Fitting a helical minibinder to a FixG immunoglobulin-like domain

The surface this binder covers is a stretch of beta sheet bordered by loops, with hydrophobic side chains in the middle and several acidic ones around the rim. It belongs to the FixG C-terminal immunoglobulin-like domain-containing protein from a Cytophagales bacterium. Every structure here is computed, and every verdict on binding is drawn from those structures without any measurement.

Target sequence: MVSLLLLRSDVETSILRTPGMTYQVREDGRISNLYNVSMLNKTTEELPLRLELVSPAGELSWVGDGISHVEQQASAEGTLFMIIDKQNLNPMKTEVEVAVYRGEELIETVKTNFMGPF

Starting binder, 94 residues: QEYWSWRILIRILRSMIRAIQRRENSSRAARILLRRIQRLLEILERQERAASEDGDADDHRVHRRLIDRLQKIIIMFQDFEREQRRRRRRERDR

Structure prediction before any mutation:
């Protein structure tokens, strides 16, 4: 039976907070965390891929060009900051939800942790 | 777990180098920041190689010290990017 294989996602996204590092306090008072992003394209065509921070409210800021397209059956790596106002954070850890889009189509949602003050 | 930690830190530093170089900025601030990043990158690459060869547990004091250095570099990098945005804004307003 191959039904489970048909449920596999076409893209695998990993968003990992930097181990051993907590947070930075920006000049504007917002809190930032640094993440390593890996996106694997399992399909046979180049994909235009984009990330959006769904919750909590905040900003994603790539270090450099970031990831915008991933070649067929290949992976791409990027580094980004998540930048969130303190008022939107829970004490210590906040769950972050990031949407992955192929063009205009939402293809997956990735959850990760955000370390804040307290 | 500490092994892939080294690899992640190395990727972060390489991304910062690319970001600074793409701005084609030869300012003193850019040169100082790049030098600090490149020195830390060299240290991390040696740590990654040593861990791969021996497999022994890393000294957590060494790991913490390197993370603290990376934290300082991150702050310098964020300051660098903020100043670049301010400079571009001023040039546009002239």
């Amino acid at each position: 039976m191959v039904s489970l294989l048909l449920l596999r996602s076409d893209v695998e996204t990993s968003i990992l907070r930097t181990p051993g590092m907590t947070y930075q306090v920006r000049e504007d008072g917002r809190i930032s965390n640094l993440y390593n992003v890996s996106m694997l394209n399992k399909t046979t065509e180049e994909l235009p891929l984009r990330l959006e921070l769904v919750s909590p409210a905040g900003e994603l800021s790539w270090v450099g060009d970031g990831i915008s397209h991933v070649e067929q059956q290949a992976s791409a790596e990027g580094t980004l900051f998540m930048i969130i106002d303190k008022q939107n954070l829970n004490p210590m850890k906040t769950e972050v939800e990031v949407a992955v889009y192929r063009g205009e189509e939402l293809i997956e949602t990735v959850k990760t942790n955000f370390m804040g003050p307290f | 777990q500490e092994y892939w930690s080294w690899r992640i830190l190395i990727r972060i530093l390489r991304s910062m180098i690319r970001a600074i170089q793409r701005r084609e900025n030869s300012s003193r601030a850019a040169r100082i920041l790049l030098r600090r990043i490149q020195r830390l990158l060299e240290i991390l690459e040696r740590q990654e190689r040593a861990a791969s060869e021996d497999g022994d547990a890393d000294d957590h004091r060494v790991h913490r010290r390197l993370i603290d250095r990376l934290q300082k570099i991150i702050i310098m990098f964020q300051d660098f990017e903020r100043e670049q945005r301010r400079r571009r804004r001023r040039e546009r307003d002239r």

The binder lays its first and third helices against the target. Helix 1 meets the target's T18, L34, D65, E77 and T79, while helix 3 runs past its M21, Q24, E27 and F81. Each round makes substitutions in the template, meaning the best design so far, and is judged against it.

Round 1 combines Q71→H and I74→M in helix 3, and comes out far behind in the prediction. In the template, Q71 lies against the target's M21 and hydrogen-bonds to its Q24, while I74 nestles among target residues M21, Q24, L34 and F81. The variant cannot be placed reliably. A ring may miss glutamine's hydrogen bond, or the longer methionine may crowd the site.

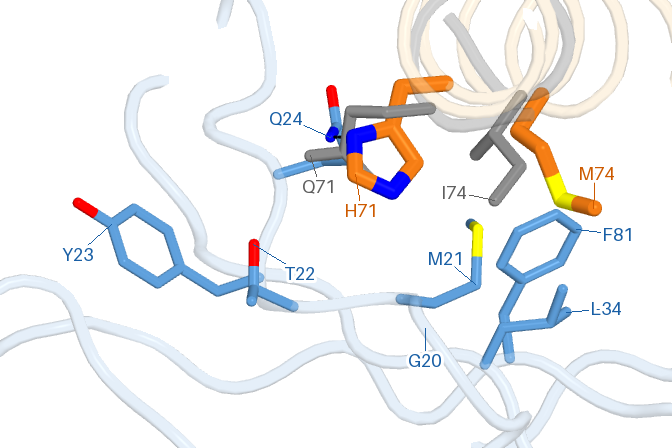
Q71→H and I74→M near the target's M21, Q24, L34 and F81, with old side chains gray, new ones orange and target residues blue. Each close-up shows one of several predicted models, with close polar atoms joined by dashes; some don't hold up in repeat predictions, and the text doesn't count them.

Round 2 pairs I8→L with I74→E, and the result is much less likely to bind, by the model. The binder's I8 only grazes the target's L16, P19 and N36. With no dependable complex to inspect, the likelier culprit is the glutamate, which would bury a charge beside the target's L34 and F81, though it is not tested alone.

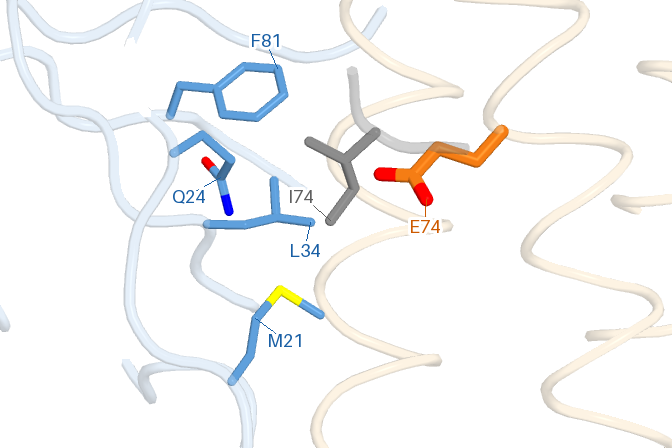
I74→E laid onto the earlier pose, near the target's M21, Q24, L34 and F81.

In round 3, I12→K in helix 1 falls far behind in the prediction. The isoleucine rests on the target's T18, L34 and T79, and the lysine variant finds no convincing position. A charged tip is probably hard to accommodate in that sheltered spot.

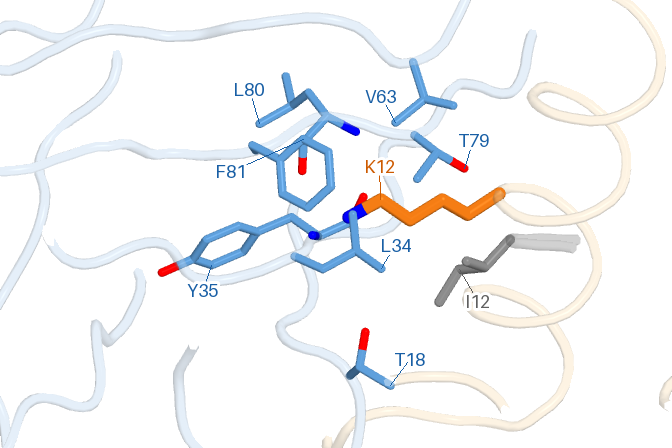
I12→K laid onto the earlier pose, near the target's T18, L34 and T79.

Round 4 tries R11→F, which is more likely to bind, by the model. The arginine formed a salt bridge with the target's E77. Phenylalanine keeps contact with E77 and also covers the target's G78, where the lack of a side chain plausibly leaves room for a flat ring. Meanwhile the binder's R7, one turn away, takes over the salt bridge. F11 joins the template.

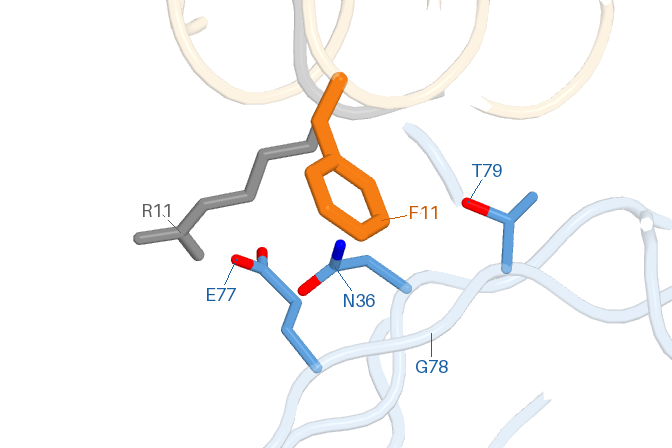
R11→F beside the target's N36, E77, G78 and T79.

Round 5 brings R7→I and Q78→D, and lands far behind in the prediction. The first removes the new bridge to the target's E77. The second shortens and charges a side chain that hydrogen-bonds to the target's S32 and leans on its F81. Either could explain why the model no longer settles on a complex.

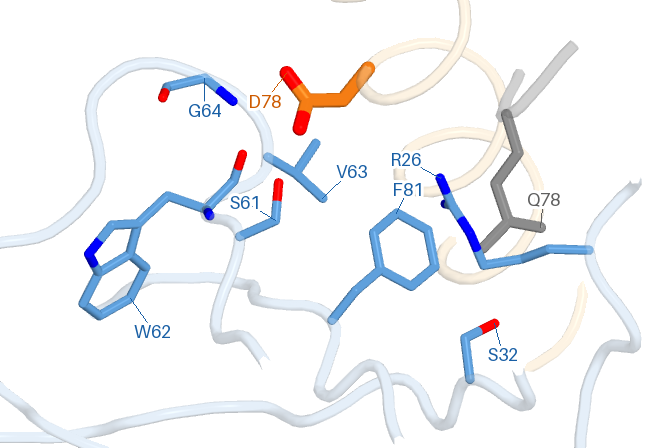
Q78→D laid onto the earlier pose, near the target's R26, S32 and F81.

With F11→N, round 6 is less likely to bind, by the model. Asparagine hydrogen-bonds to the target's E77 but gives up the ring's contact with G78. The binder also loses R7's salt bridge and a hydrogen bond from Q71 to the backbone of the target's Y23. The new polar contact apparently cannot make up for all this.

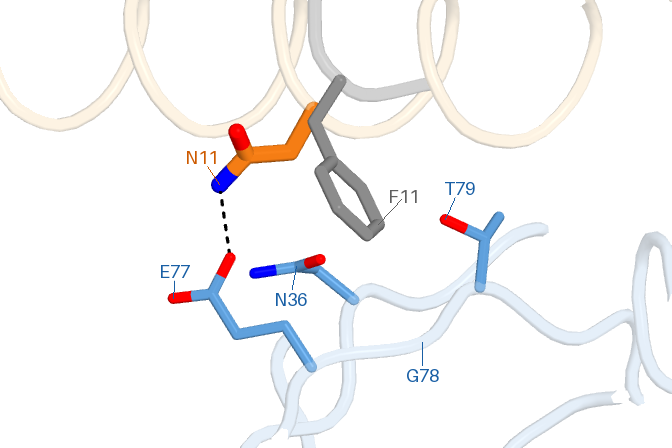
F11→N beside the target's E77 and G78.

Round 7 makes the single substitution R7→E and comes out far behind in the prediction, with no trustworthy placement. A positive partner for the target's E77 has become a negative neighbour, so attraction presumably turns to repulsion.

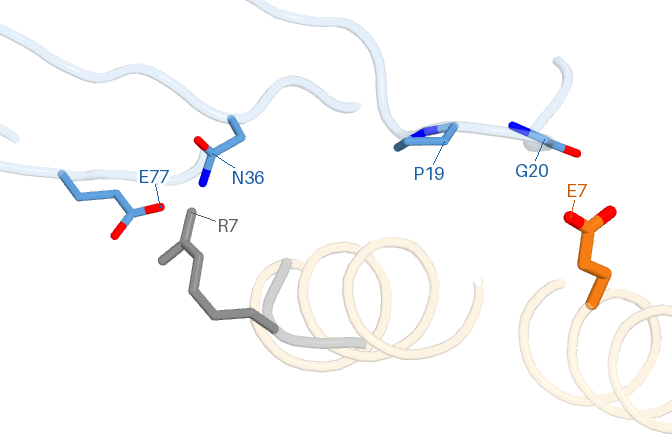
R7→E laid onto the earlier pose, near the target's N36 and E77.

R82→P, in round 8, leaves the binder much less likely to bind, by the model. The arginine lies along the target's E27 and forms a salt bridge with it. Proline offers no charge and lacks the backbone NH that a helix needs, which may be why the docking becomes uncertain.

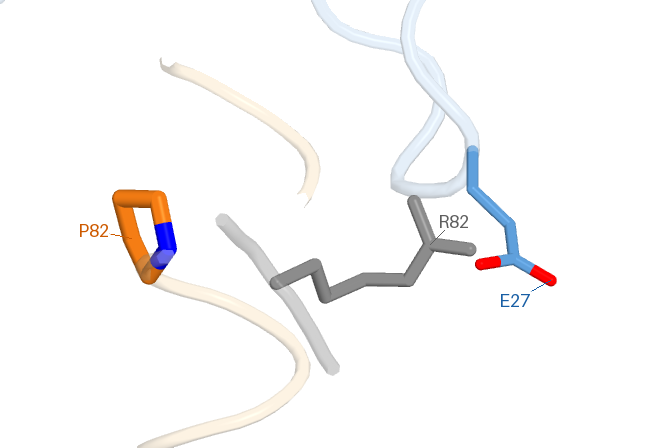
R82→P laid onto the earlier pose, near the target's E27.

Round 9 tests F11→H, which comes out behind in the prediction. Histidine touches the target's E77 and G78 just as phenylalanine does, so the contacts alone do not explain the gap. Its smaller, more polar ring may simply gain less from being tucked against the surface.

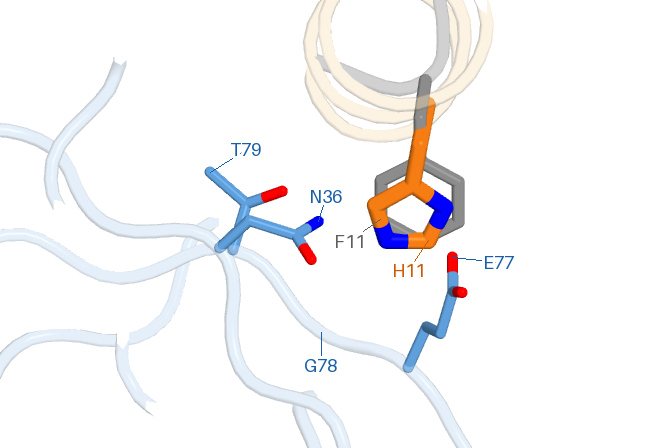
F11→H beside the target's E77 and G78.

Round 10 combines R22→K with I74→A and comes out ahead in the prediction. Lysine preserves the salt bridge to the target's D65, with less side-chain contact than arginine. Alanine still touches the target's Q24 and F81 but no longer reaches M21 or L34. Around it, the binder's I67 now meets the target's G20, I75 meets the target's Q24, and Q78 adds a hydrogen bond to the target's R26. A smaller residue may let helix 3 settle closer, although neither substitution can be credited separately. Both enter the template.

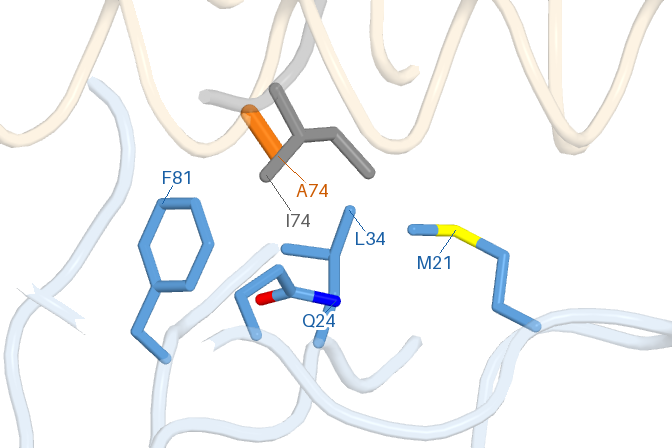
I74→A near the target's M21, Q24, L34 and F81.

In round 11, D79→N makes the design less likely to bind, by the model. The aspartate sits near the target's E27, so removing its charge might be expected to help. Asparagine just brushes E27, and the binder's A19 and K22 gain contact with the target's V63 and D65, respectively. None of this accounts for the decline.

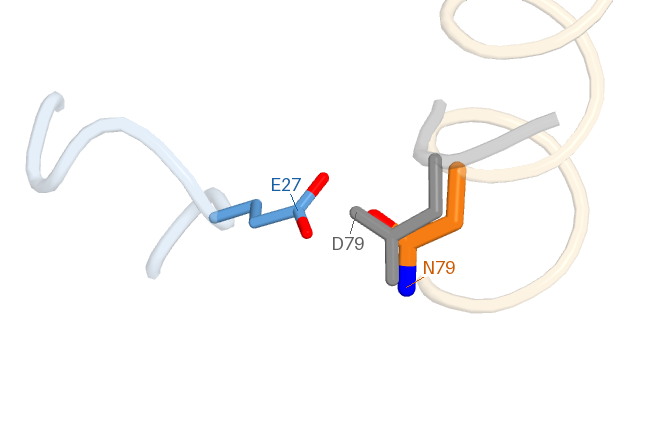
D79→N beside the target's E27.

Round 12 introduces S15→N in helix 1, and it trails far behind in the prediction. The template's serine only lightly touches the target's V63 and T79. Asparagine makes no lasting contact and the whole binder shifts, separating its M16 from the target's V63 and its Q78 from the target's R26. Perhaps only a small side chain fits here.

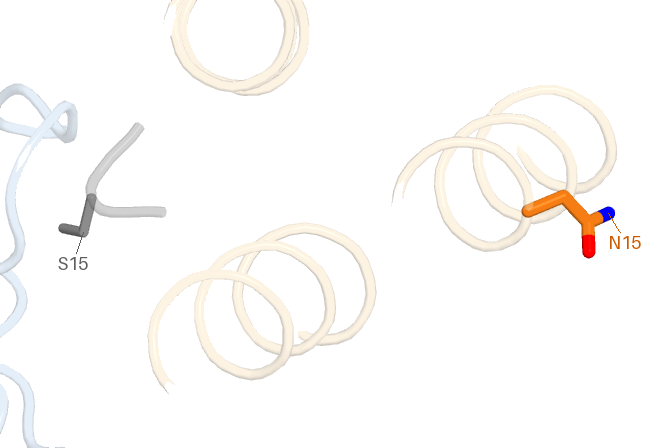
S15→N, with the old binder laid onto the new pose and no target residue close enough to draw.

Round 13, I75→N, is far less likely to bind, by the model. The isoleucine has rested against the target's Q24 since round 10, and without it no reliable arrangement emerges. Asparagine has less nonpolar surface and is less at home in a helix, and either could matter.

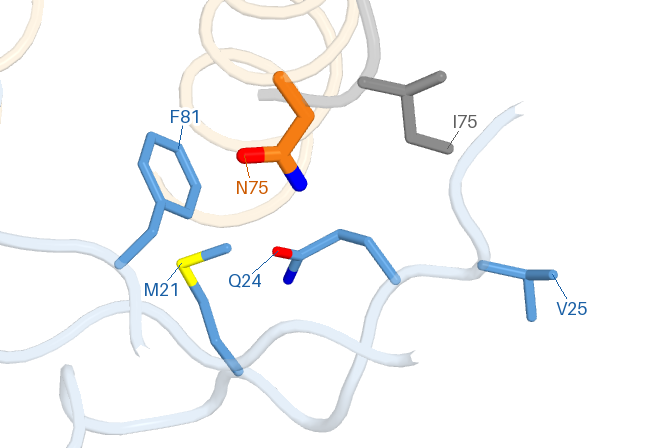
I75→N laid onto the earlier pose, near the target's M21, Q24 and F81.

F11→Y and R85→H arrive together in round 14, which comes out far behind in the prediction. Tyrosine keeps the contacts with the target's E77 and G78 and adds a hydrogen bond to the E77 backbone. Histidine loses only arginine's faint touch on the target's S61. These changes do not explain so large a drop, or show which substitution causes it.

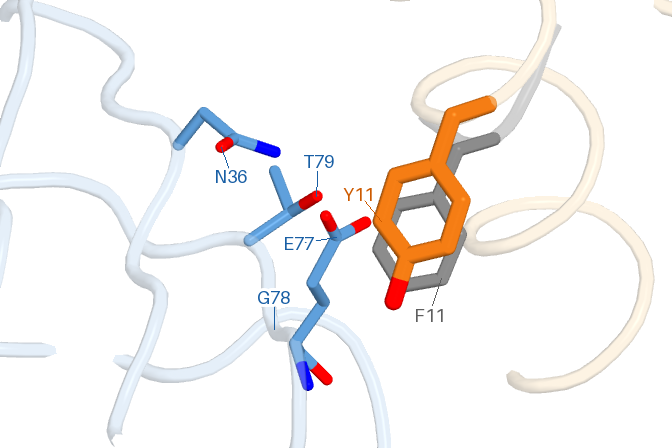
F11→Y beside the target's E77 and G78.

Round 15 makes R18→Q in helix 1, and the binder becomes much less likely to bind, by the model. The arginine has no persistent target contact, yet the variant cannot be docked with any certainty. The contacts offer no explanation, though the charge might matter at a distance or within the binder.

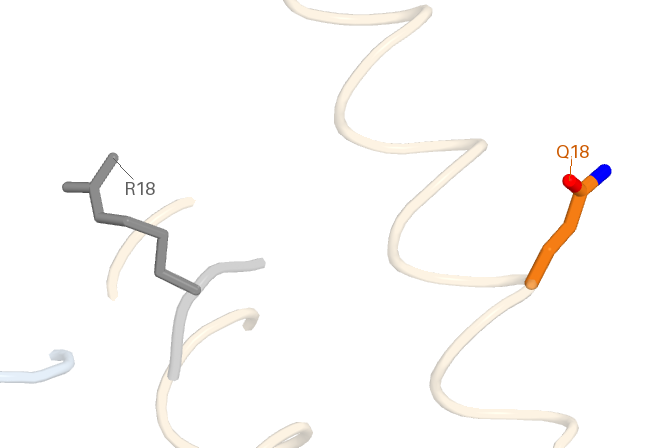
R18→Q laid onto the earlier pose, with no target residue close enough to draw.

Round 16 joins S15→N to Q78→V and falls well behind in the prediction, without a credible complex. Valine cannot make glutamine's hydrogen bonds to the target's R26 and S32. However, S15→N is already very costly alone, so this round says little about valine.

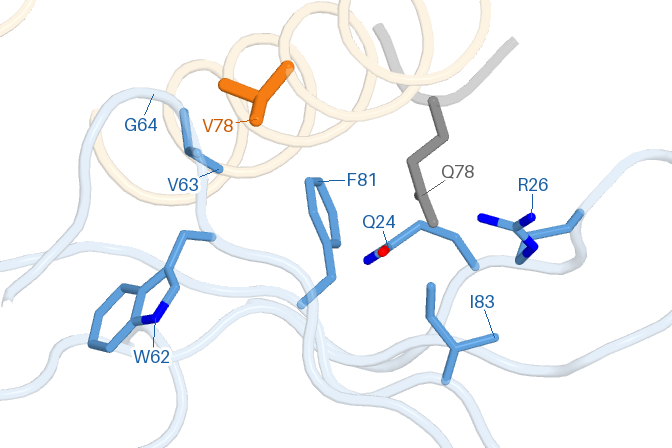
Q78→V laid onto the earlier pose, near the target's R26, V63 and F81.

Round 17 combines E2→F and I12→S, giving a design far less likely to bind, by the model. The binder's E2, in a loop, just skims the target's P19 and G20. Serine would leave I12's seat on the target's T18, L34 and T79 largely empty. That is a plausible reason for the unresolved docking, consistent with round 3, but the phenylalanine may contribute.

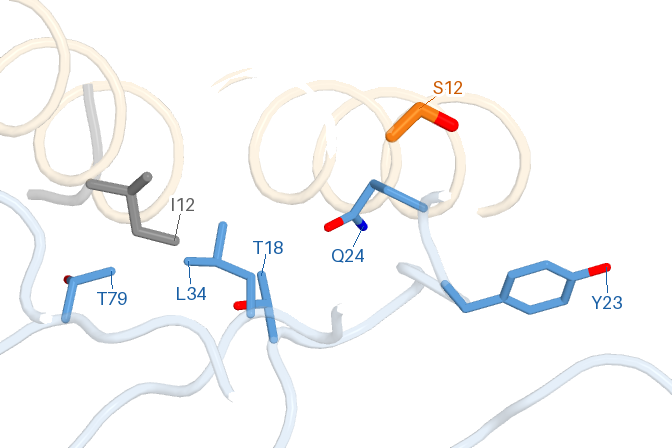
I12→S laid onto the earlier pose, near the target's T18, L34 and T79.

The best design overall is the template from round 10, carrying R11→F, R22→K and I74→A. It comes out far ahead of the start in the prediction, with a confidently modelled interface.

Final binder: QEYWSWRILIFILRSMIRAIQKRENSSRAARILLRRIQRLLEILERQERAASEDGDADDHRVHRRLIDRLQKIAIMFQDFEREQRRRRRRERDR

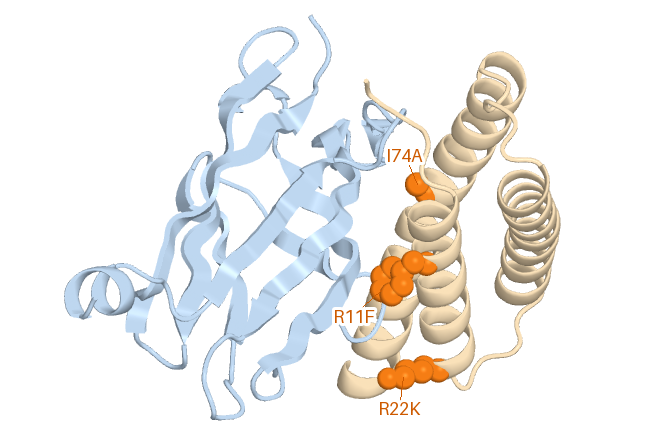
The final complex, with the target pale blue, the binder pale orange and side chains that differ from the start as orange spheres.

On helix 1, the predictions favor a hydrophobic side chain at position 12, over the target's T18, L34 and T79, and phenylalanine at 11, over its E77 and G78. Position 15 does better with serine than with the larger asparagine. On helix 3, they favor isoleucine at 75 against the target's Q24, and the best design has a small alanine at 74, though that is only tested alongside K22. Glutamines at 71 and 78 supply hydrogen bonds, with less direct evidence that they are needed, while the binder's I67, L70 and F77 cover the target's M21, V63 and F81.

At the rim, the favored design answers the target's acids with positive charges: R7 for E77, K22 for D65 and R82 for E27. The predictions argue against burying charge in the hydrophobic centre, placing an acid at position 7, or putting proline at 82. They also favor keeping the binder's R18 and D79, for reasons the contacts do not reveal.